A binder for this site on the DUF7344 domain-containing protein from Halogranum faces a problem of mixed chemistry. The surface is largely helical and sets acidic side chains, which are costly to remove from water, close to hydrophobic ones, which favor burial. Measured binding data play no part here, and all structures and outcomes are predicted.

The target sequence is: MSVEDRGSTFTIATTDDDLDADIPAETASDVFANARRRAVLTCLRDRDSTMEIDELAEAVAAEEFGTSREEVPEDRFERVLVSLHHTHLPKLADASIVSITQTNGVHVTGNAAAFEVLA

The starting antibody Fv is: VH: QVQLQESGPGLVKPSETLSVTCTVSGGSTEEELVKWGWIRQPPGKGLEWIGSILLSIHTYYNPSLKSRVTISVDTSKNQFSLKLSSVTAADTAVYYCARIALGDEPSDYGRFSRYIDHWGQGTLVTVSS VL: DIQMTQSPSTLSASVGDSVTITCRASQSISYKLAWYQQKPGKAPKLLIYKASTLQSGVPSRFSGSGSGTEFTLTISSLQPDDFATYYCQQSSQRPLTFGQGTKLEIK

Folding the sequences together gives this model.
């Protein structure tokens, strides 16, 4: 089996049919195992696919806490922002699921094919 | 062994912009669970928090100063800076940079206790004609 | 904003005395209180955080207690090095606010 990665249920989660080579099943499984990384895509899908990183962190924190963005506790926002910056956005970017630009702030853009998987 | 050192002009004319830079050594301005902040103390008086920044990304400002204050980070120099516009004699103070630990670590969802575990030595900035 | 009120504003004591400084918050701040020591011409130094946790390197004659709205800093067996100004600081909500200070003077 030189074609590793056989038939994982996470093949759909890679979502990258038109843009990149197939993502290995183990990589797709790791990327989408975390609920926060899934919430990132949900929030980007709902907002024209591009957000500033701290706006994204607020939206993800609100999604996770089950509140409006105005009601998100500061501690939850800060923990989400730190984890997005150091862990989750790098993983999503490495898998070509998001792209990150640093012109006039830090912006996160979701790959359009990735949004189709969330359906 | 984090060390903080302020630098900048000690004299600023009224209506101009006060600027102070803090150089961080023994640590990184990108450190997780830390805010980099500014505190001031008018001569002979108490301490006032000016603002802070998290991860070179998110700023927090004292509402009493919000329209006049800017805090920024230069990660390549491991420095963060304060600018306070339209100064008056009331802005004369010792300005301290600070490392604000968020520090309540048992879980990601625990409440932060924000305390200043490192202070710079302070620099006096005088606003005078 | 949460107001922090310290008492007394000035306290006179002798080497070897024990003293207590009180800090009162205008609303509950749970345990989110820190104490700082400041000597003339120097930056403040962290003594206690989370109301009662002693910072590393701070002598055990310093202790903190309290929760909610009422907090105390106790210094037992005062040493010459302890004559300074002390500040409390709340971190329950922004803006972070400090007490007005308590000056501990030698009698």
């Amino acid at each position: 089996m030189s074609v590793e990665d056989r038939g994982s249920t996470f093949t759909i989660a890679t979502t990258d049919d038109d843009l990149d080579a197939d993502i290995p099943a183990e990589t797709a499984s790791d990327v989408f195992a975390n609920a926060r990384r899934r919430a990132v895509l949900t929030c980007l899908r709902d907002r024209d696919s591009t957000m500033e990183i701290d706006e994204l962190a607020e939206a993800v924190a609100a999604e996770e806490f089950g509140t409006s963005r105005e009601e998100v506790p500061e501690d939850r926002f800060e923990r989400v922002l730190v984890s997005l910056h150091h862990t989750h956005l790098p993983k999503l970017a490495d898998a070509s699921i998001v792209s990150i630009t640093q012109t006039n702030g830090v912006h996160v853009t979701g790959n359009a094919a990735a949004f189709e998987v969330l359906a | 062994q984090v060390q903080l050192q302020e630098s900048g002009p000690g004299l600023v004319k009224p209506s101009e912009t006060l600027s102070v830079t803090c150089t961080v050594s023994g640590g990184s301005t990108e450190e997780e669970l830390v805010k980099w902040g500014w505190i001031r103390q008018p001569p002979g008086k108490g301490l006032e928090w000016i603002g802070s920044i998290l991860l070179s990304i998110h700023t927090y400002y004292n509402p009493s100063l919000k329209s006049r204050v800017t805090i920024s980070v230069d990660t390549s120099k491991n420095q963060f800076s304060l600018k306070l516009s339209s100064v008056t004699a009331a802005d004369t103070a010792v300005y301290y940079c600070a490392r604000i630990a968020l520090g309540d670590e048992p879980s990601d969802y625990g409440r932060f206790s924000r305390y200043i575990d490192h202070w710079g030595q302070g620099t006096l900035v005088t606003v005078s004609s | 904003d949460i107001q922090m009120t310290q008492s007394p504003s000035t306290l006179s004591a002798s080497v070897g005395d024990s003293v207590t400084i009180t800090c009162r918050a205008s609303q509950s701040i749970s345990y989110k209180l820190a104490w700082y020591q400041q000597k003339p011409g120097k930056a403040p130094k962290l003594l206690i955080y989370k109301a009662s946790t002693l910072q590393s390197g701070v002598p055990s004659r310093f202790s903190g207690s309290g929760s909610g709205t009422e907090f105390t800093l106790t210094i037992s067996s005062l040493q010459p090095d302890d004559f300074a100004t002390y500040y409390c600081q709340q971190s329950s909500q922004r803006p972070l606010t400090f007490g007005q200070g308590t000056k501990l003077e030698i009698k």

Numbering runs sequentially along each chain and follows no antibody scheme. Each variant is built on, and compared with, the working design, meaning the best so far.

The first variant combines heavy-chain Leu55→Gly and Ile57→Val with light-chain Pro95→Arg. In CDR-H2, Leu55 rests on target Leu81, Val82 and His85, and Ile57 on target Ile53, Asp54 and His85; Pro95 has no stable contact. The set is a large predicted loss for binding. The pose shifts, Gly55 and Val57 hold only target His85, and Arg95 finds no partner. Removing the leucine's hydrophobic cover is a plausible cause.

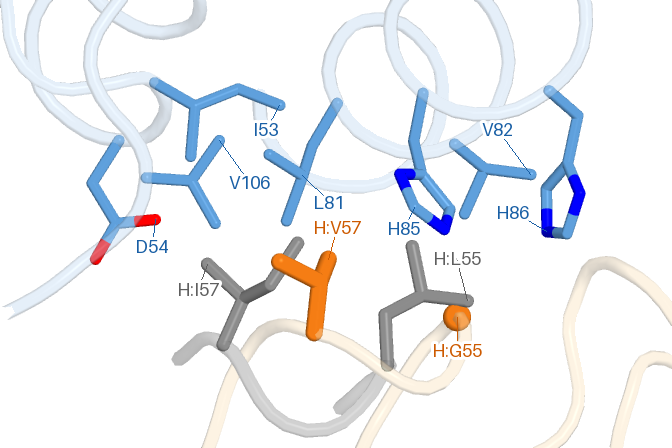
Heavy-chain Leu55→Gly and Ile57→Val near target Ile53, Leu81, Val82 and His85, with old side chains gray, new ones orange and target residues blue. Only one of the repeated predictions is pictured each time, with dashes for its possible hydrogen bonds; the text counts only contacts that most of the models share.

Heavy-chain Ile57→Val next accompanies Glu30→Ile and Leu54→Phe. Glu30, in CDR-H1, hydrogen-bonds through its backbone to target His86, and Leu54 lies against target Glu78. As I read the prediction, the combination is a gain for binding, and it becomes the working design. Ile30 keeps the hydrogen bond and adds target His85, Phe54 spans target Glu78, Leu81 and Val82, and Val57 meets target Ile53, Leu81 and Val106. Broader nonpolar burial probably explains the gain, which belongs to the mutations jointly.

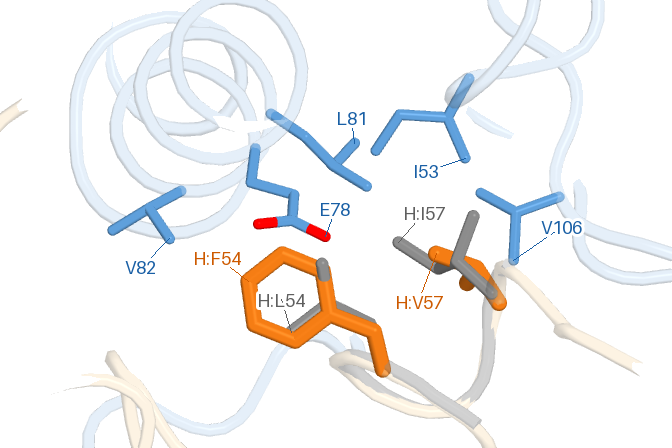
Heavy-chain Leu54→Phe and Ile57→Val with target Ile53, Glu78, Leu81, Val82 and Val106, the old binder overlaid on the new pose.

Another variant carries heavy-chain Ile30→Gly, Leu55→Lys and Phe112→Leu. Ile30 and Leu55 cover the region around target His85, while Phe112, in CDR-H3, lies on target Asp75 and Arg79. Predicted affinity worsens sharply. In a different pose, Gly30 loses contact, Lys55 pairs with target Asp54, and Leu112 meets target Glu78, Arg79 and Val82. The new salt bridge apparently cannot repay the lost packing.

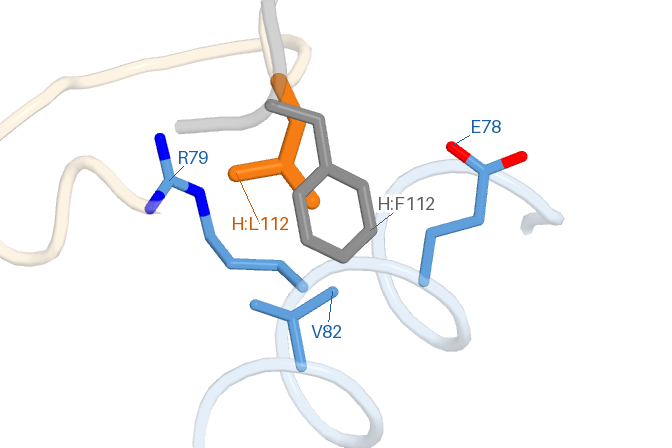
Heavy-chain Phe112→Leu with target Glu78, Arg79 and Val82, the old binder overlaid on the new pose.

Light-chain Gln93→Ser alters a CDR-L3 residue with no lasting target contact. Once it is in the sequence, expected affinity is about unchanged, and glutamine stays. Although the pose shifts, serine also lacks a partner, suggesting that this side chain contributes little.

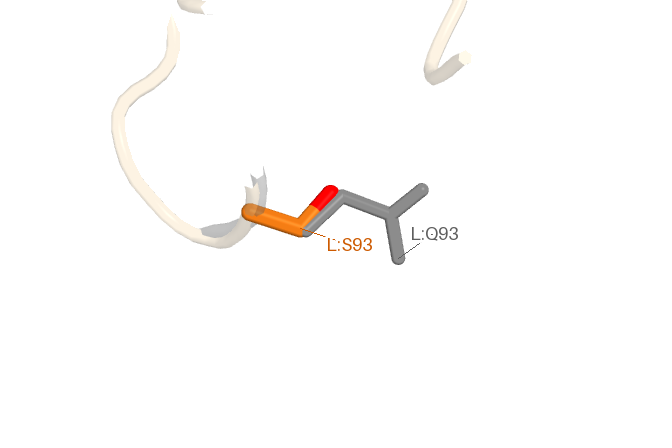
Light-chain Gln93→Ser, with no target residue near enough to draw.

Heavy-chain Glu32→Ala, Tyr109→Lys and Phe112→Leu follow. Glu32 lies against target Val82 and His86, Tyr109 has no regular partner, and Phe112 covers target Asp75 and Arg79. Together they are a large computed loss for binding. The pose moves, Ala32 and Lys109 only graze target Glu78 and Glu70 respectively, and Leu112 migrates to target Phe77. Losing the aromatic ring at 112 may unseat the loop, though its effect is not isolated.

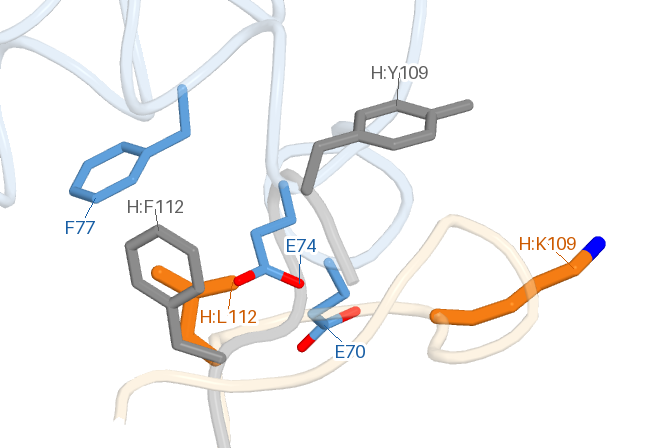
Heavy-chain Tyr109→Lys and Phe112→Leu with target Glu70, Glu74 and Phe77, the old binder overlaid on the new pose.

The next variant has heavy-chain Tyr60→Glu, Tyr109→Leu and Arg114→Asp. Tyr60 touches target Glu74 and hydrogen-bonds to Glu78, Arg114 forms salt bridges with target Glu74, Asp75 and Glu78, and Tyr109 is unengaged. I read the prediction as a severe loss for binding. Both new carboxylates sit near target Glu78, Leu109 scarcely reaches the target, and heavy-chain Ile30 loses its contacts as the pose shifts. Repulsion between like charges is the likely reason.

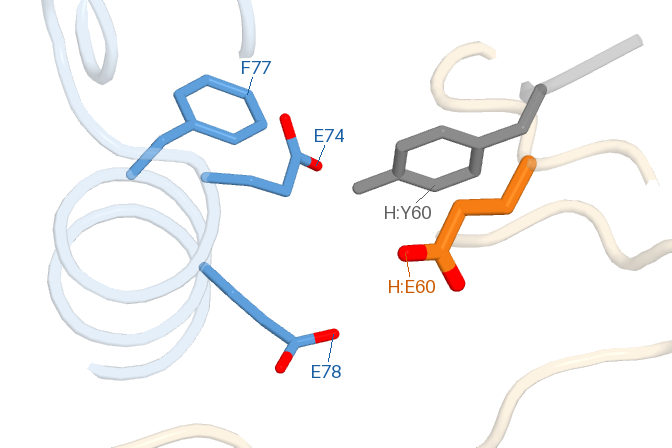
Heavy-chain Tyr60→Glu beside target Glu74, Phe77 and Glu78.

Heavy-chain Ile30→Glu and Phe54→Leu restore two starting residues, alongside Phe112→Tyr. Ile30 contacts target His85 and His86, Phe54 covers target Glu78, Leu81 and Val82, and Phe112 rests on target Asp75 and Arg79. Modelled affinity worsens. Glu30 merely brushes target His86 and Leu54 no longer reaches target Val82, although Tyr112 adds target Glu78. Thinner hydrophobic packing may contribute, as may the new hydroxyl.

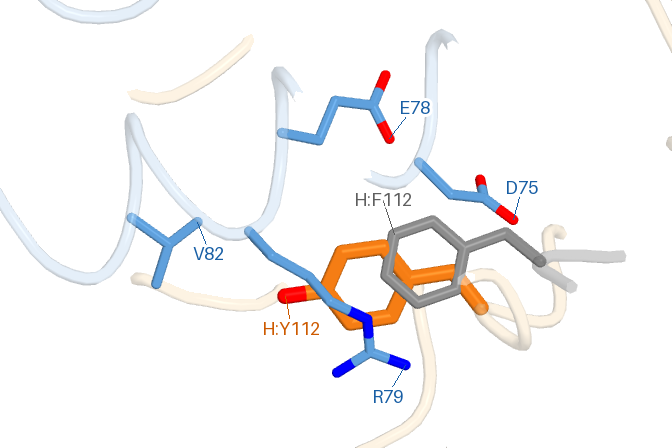
Heavy-chain Phe112→Tyr with target Asp75, Glu78, Arg79 and Val82.

A further variant introduces heavy-chain His58→Trp, Tyr109→Asp and Gly110→Val. His58 hydrogen-bonds to target Asp54 and leans on Phe77, Gly110 skims target Asp75 and Arg79, and Tyr109 has no firm contact. With these in place, expected affinity is far lower. No reliable pose emerges, so explanations are tentative: tryptophan may be too bulky, and valine may restrict a loop that needs glycine's flexibility.

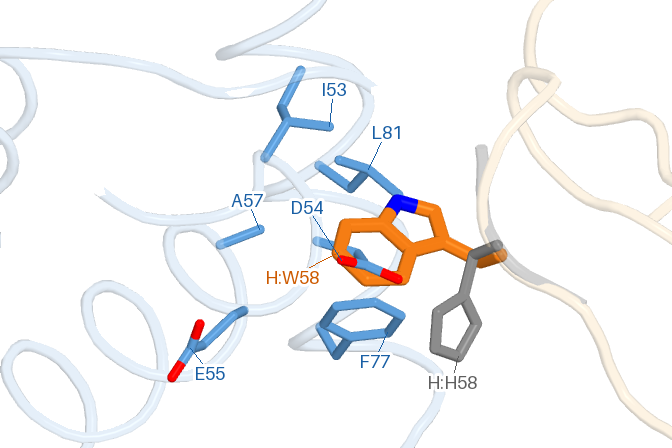
Heavy-chain His58→Trp near target Ile53, Asp54, Phe77 and Leu81, the variant overlaid on the earlier pose.

Heavy-chain Ile30→Trp and Arg114→Val are then joined by light-chain Arg94→Gly. Ile30 sits at target His85 and His86, and both arginines form salt bridges in the acidic patch around target Glu74. The set is a large predicted loss for binding. The complex cannot be modelled with confidence, leaving it unclear whether the added bulk, the lost charges or altered loop shapes matter most.

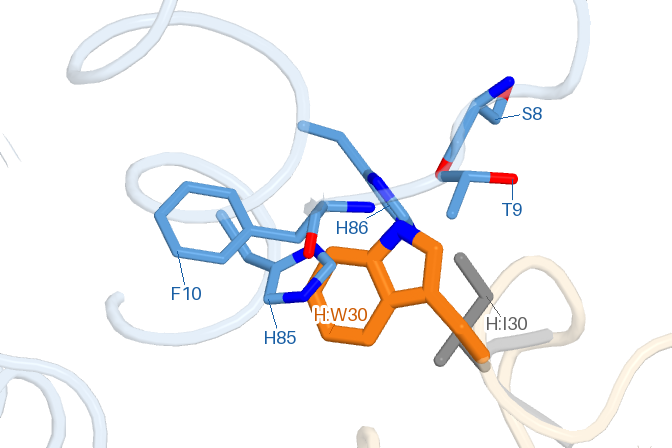
Heavy-chain Ile30→Trp near target Phe10, His85 and His86, the variant overlaid on the earlier pose.

Heavy-chain Phe54→Arg, made alone, replaces the ring lying across target Glu78, Leu81 and Val82. On my reading of the model, it is a major loss for binding. The antibody adopts another pose, with Arg54 paired to target Asp54. Despite the nearby acids, this position appears to need a nonpolar side chain for the target's leucine and valine.

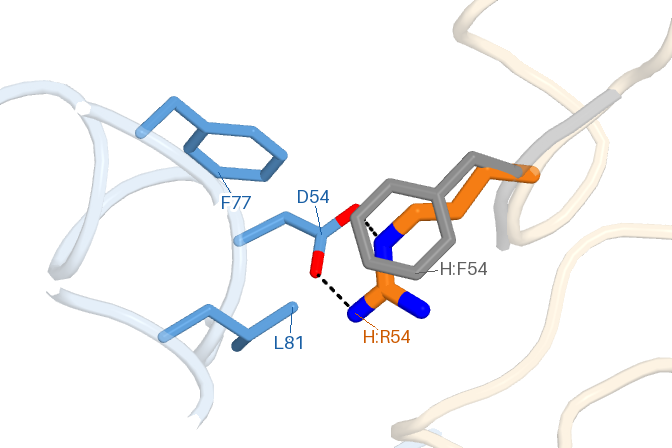
Heavy-chain Phe54→Arg with target Asp54, Phe77 and Leu81, the old binder overlaid on the new pose.

Heavy-chain Tyr60→Val removes the ring that touches target Glu74 and the hydroxyl that bonds to target Glu78. Computed affinity worsens greatly. Valine makes no persistent contact, presumably because it is too short and cannot donate a side-chain hydrogen bond. With no charge introduced, the result suggests that tyrosine's own interactions matter.

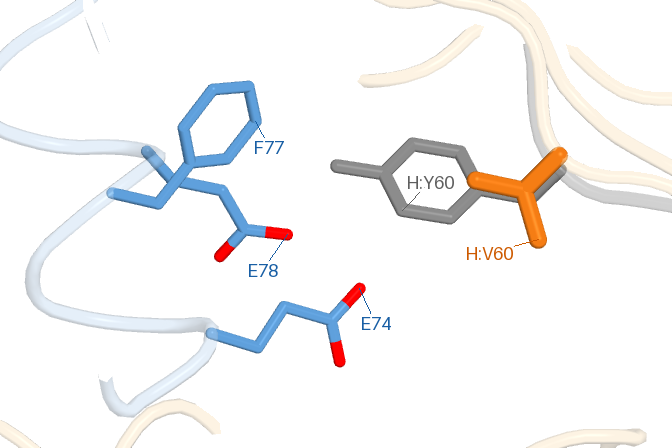
Heavy-chain Tyr60→Val beside target Glu74, Phe77 and Glu78.

Heavy-chain Leu33→Tyr changes a CDR-H1 residue that has no consistent target contact. Once it is made, predicted affinity is higher, and the variant becomes the working design. Tyr33 packs against target Arg79 and Val82. Its longer, flat side chain probably reaches surface that leucine misses, outweighing a lost backbone hydrogen bond from heavy-chain Arg111 to target Asp75.

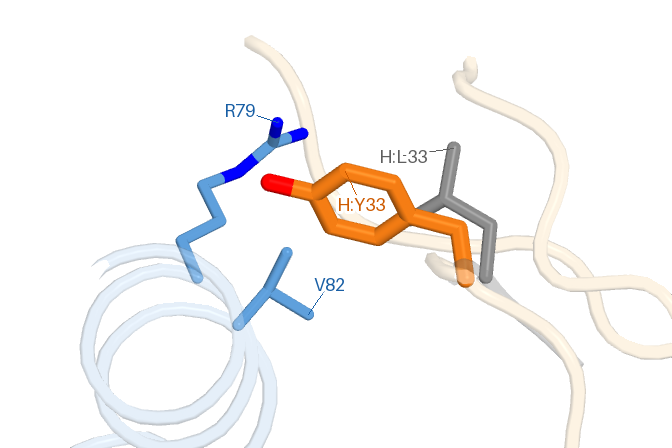
Heavy-chain Leu33→Tyr with target Arg79 and Val82.

Heavy-chain Phe112→Tyr now appears alone, adding a hydroxyl to the ring on target Asp75 and Arg79. It is a modelled loss for binding. Tyr112 retains only target Asp75, and heavy-chain Ile30 loses its hydrogen bond to target His86. The hydroxyl seems poorly accommodated, so it may also have contributed to the earlier decline.

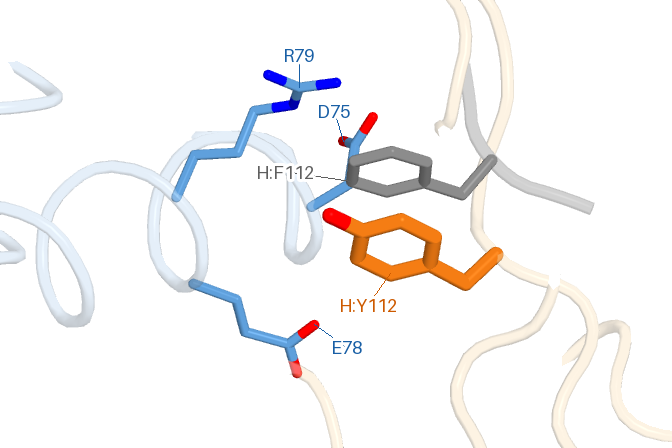
Heavy-chain Phe112→Tyr with target Asp75, Glu78 and Arg79.

Heavy-chain Ser28→His, His58→Trp and Tyr60→Arg come next. Ser28 has no settled contact, whereas His58 and Tyr60 hydrogen-bond to target Asp54 and Glu78 respectively. I take the prediction as a large loss for binding. No dependable pose is found. Arginine complements the local charge in principle, but replacing both CDR-H2 hydrogen-bonding residues probably disrupts the fit.

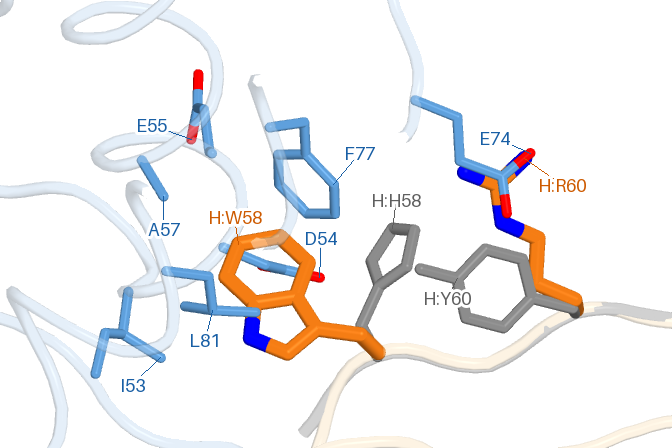
Heavy-chain His58→Trp and Tyr60→Arg near target Asp54, Glu74, Phe77 and Glu78, the variant overlaid on the earlier pose.

Another variant combines heavy-chain Glu32→Ala and Arg114→Ala with light-chain Arg94→His. Glu32 touches target Val82 and His86, both arginines form salt bridges with target Glu74, and Arg114 also pairs with target Glu78. Expected affinity improves, and this becomes the working design. Ala32 keeps target Val82, Ala114 makes no stable contact, and His94 hydrogen-bonds to target Glu74. Heavy-chain Gly110 gains backbone-to-backbone hydrogen bonds with target Glu74 and Asp75, and heavy-chain Arg111 settles against that glutamate. Smaller side chains may let CDR-H3 seat more closely. No single mutation can be credited, but the two arginines are evidently replaceable in this setting.

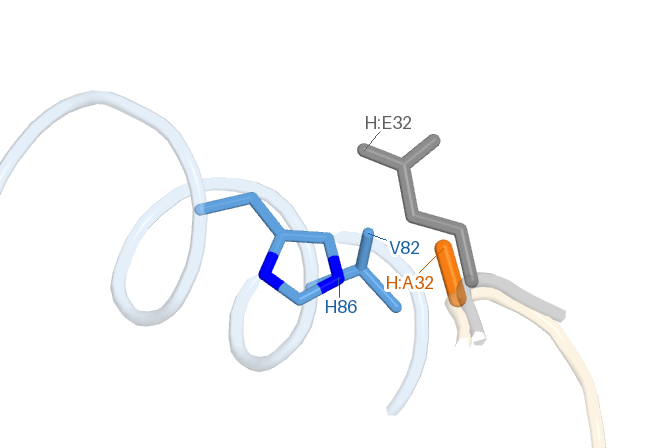
Heavy-chain Glu32→Ala with target Val82 and His86.

Heavy-chain Val57→Gly, Leu102→Met and Phe112→Leu are then combined. Val57 contacts target Ile53, Leu81 and Val106, Leu102 grazes target Glu78, and Phe112 covers target Asp75 and Arg79. With all three present, predicted affinity is far lower. No trustworthy pose results, possibly because packing is stripped from two separate parts of the interface.

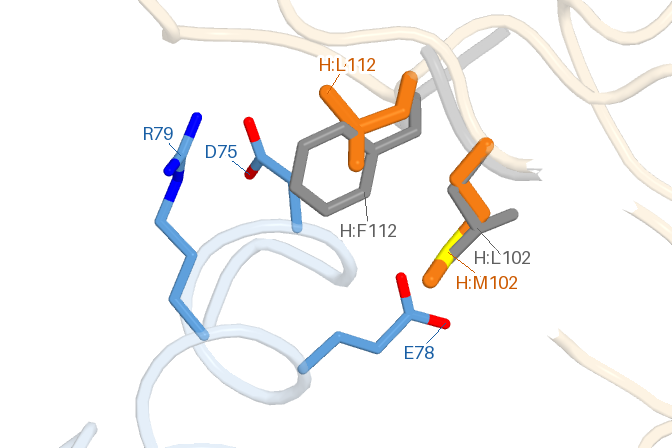
Heavy-chain Leu102→Met and Phe112→Leu near target Asp75, Glu78 and Arg79, the variant overlaid on the earlier pose.

The best design overall carries heavy-chain Glu30→Ile, Glu32→Ala, Leu33→Tyr, Leu54→Phe, Ile57→Val and Arg114→Ala, with light-chain Arg94→His. It is predicted to bind far better than the start, through a confidently modelled interface.

Its sequence is: VH: QVQLQESGPGLVKPSETLSVTCTVSGGSTIEAYVKWGWIRQPPGKGLEWIGSIFLSVHTYYNPSLKSRVTISVDTSKNQFSLKLSSVTAADTAVYYCARIALGDEPSDYGRFSAYIDHWGQGTLVTVSS VL: DIQMTQSPSTLSASVGDSVTITCRASQSISYKLAWYQQKPGKAPKLLIYKASTLQSGVPSRFSGSGSGTEFTLTISSLQPDDFATYYCQQSSQHPLTFGQGTKLEIK

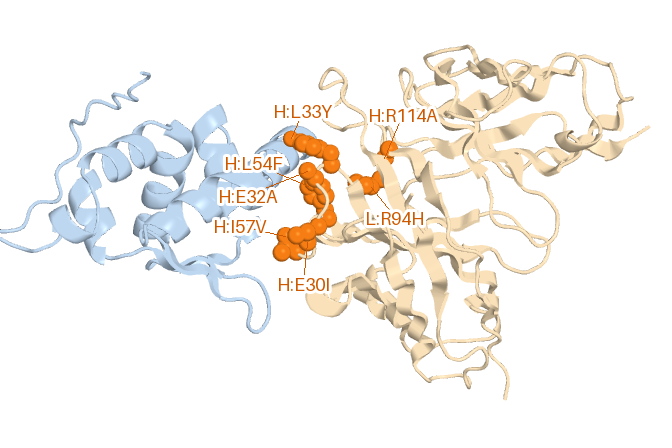
The final complex, with the target pale blue, the binder pale orange and side chains that differ from the start as orange spheres.

The predictions favor nonpolar cover for target Ile53, Leu81, Val82, His85 and Val106, supplied by heavy-chain Ile30, Phe54, Leu55 and Val57. They also favor aromatic rings against target Arg79, with tyrosine at heavy-chain 33 and phenylalanine at 112. The target's acids appear best served by well-placed polar partners: heavy-chain His58 for Asp54, heavy-chain Tyr60 and Lys35 for Glu78, and heavy-chain Arg111 and light-chain His94 for Glu74, with the heavy-chain Gly110 backbone close alongside. The changes to avoid are arginine at heavy-chain 54, valine at 60 and tyrosine at 112. On the weaker evidence of combined mutations, the predictions also disfavor acids facing target Glu74 and Glu78, glycine or lysine in the hydrophobic contacts, tryptophan at heavy-chain 30 or 58, and leucine at 112.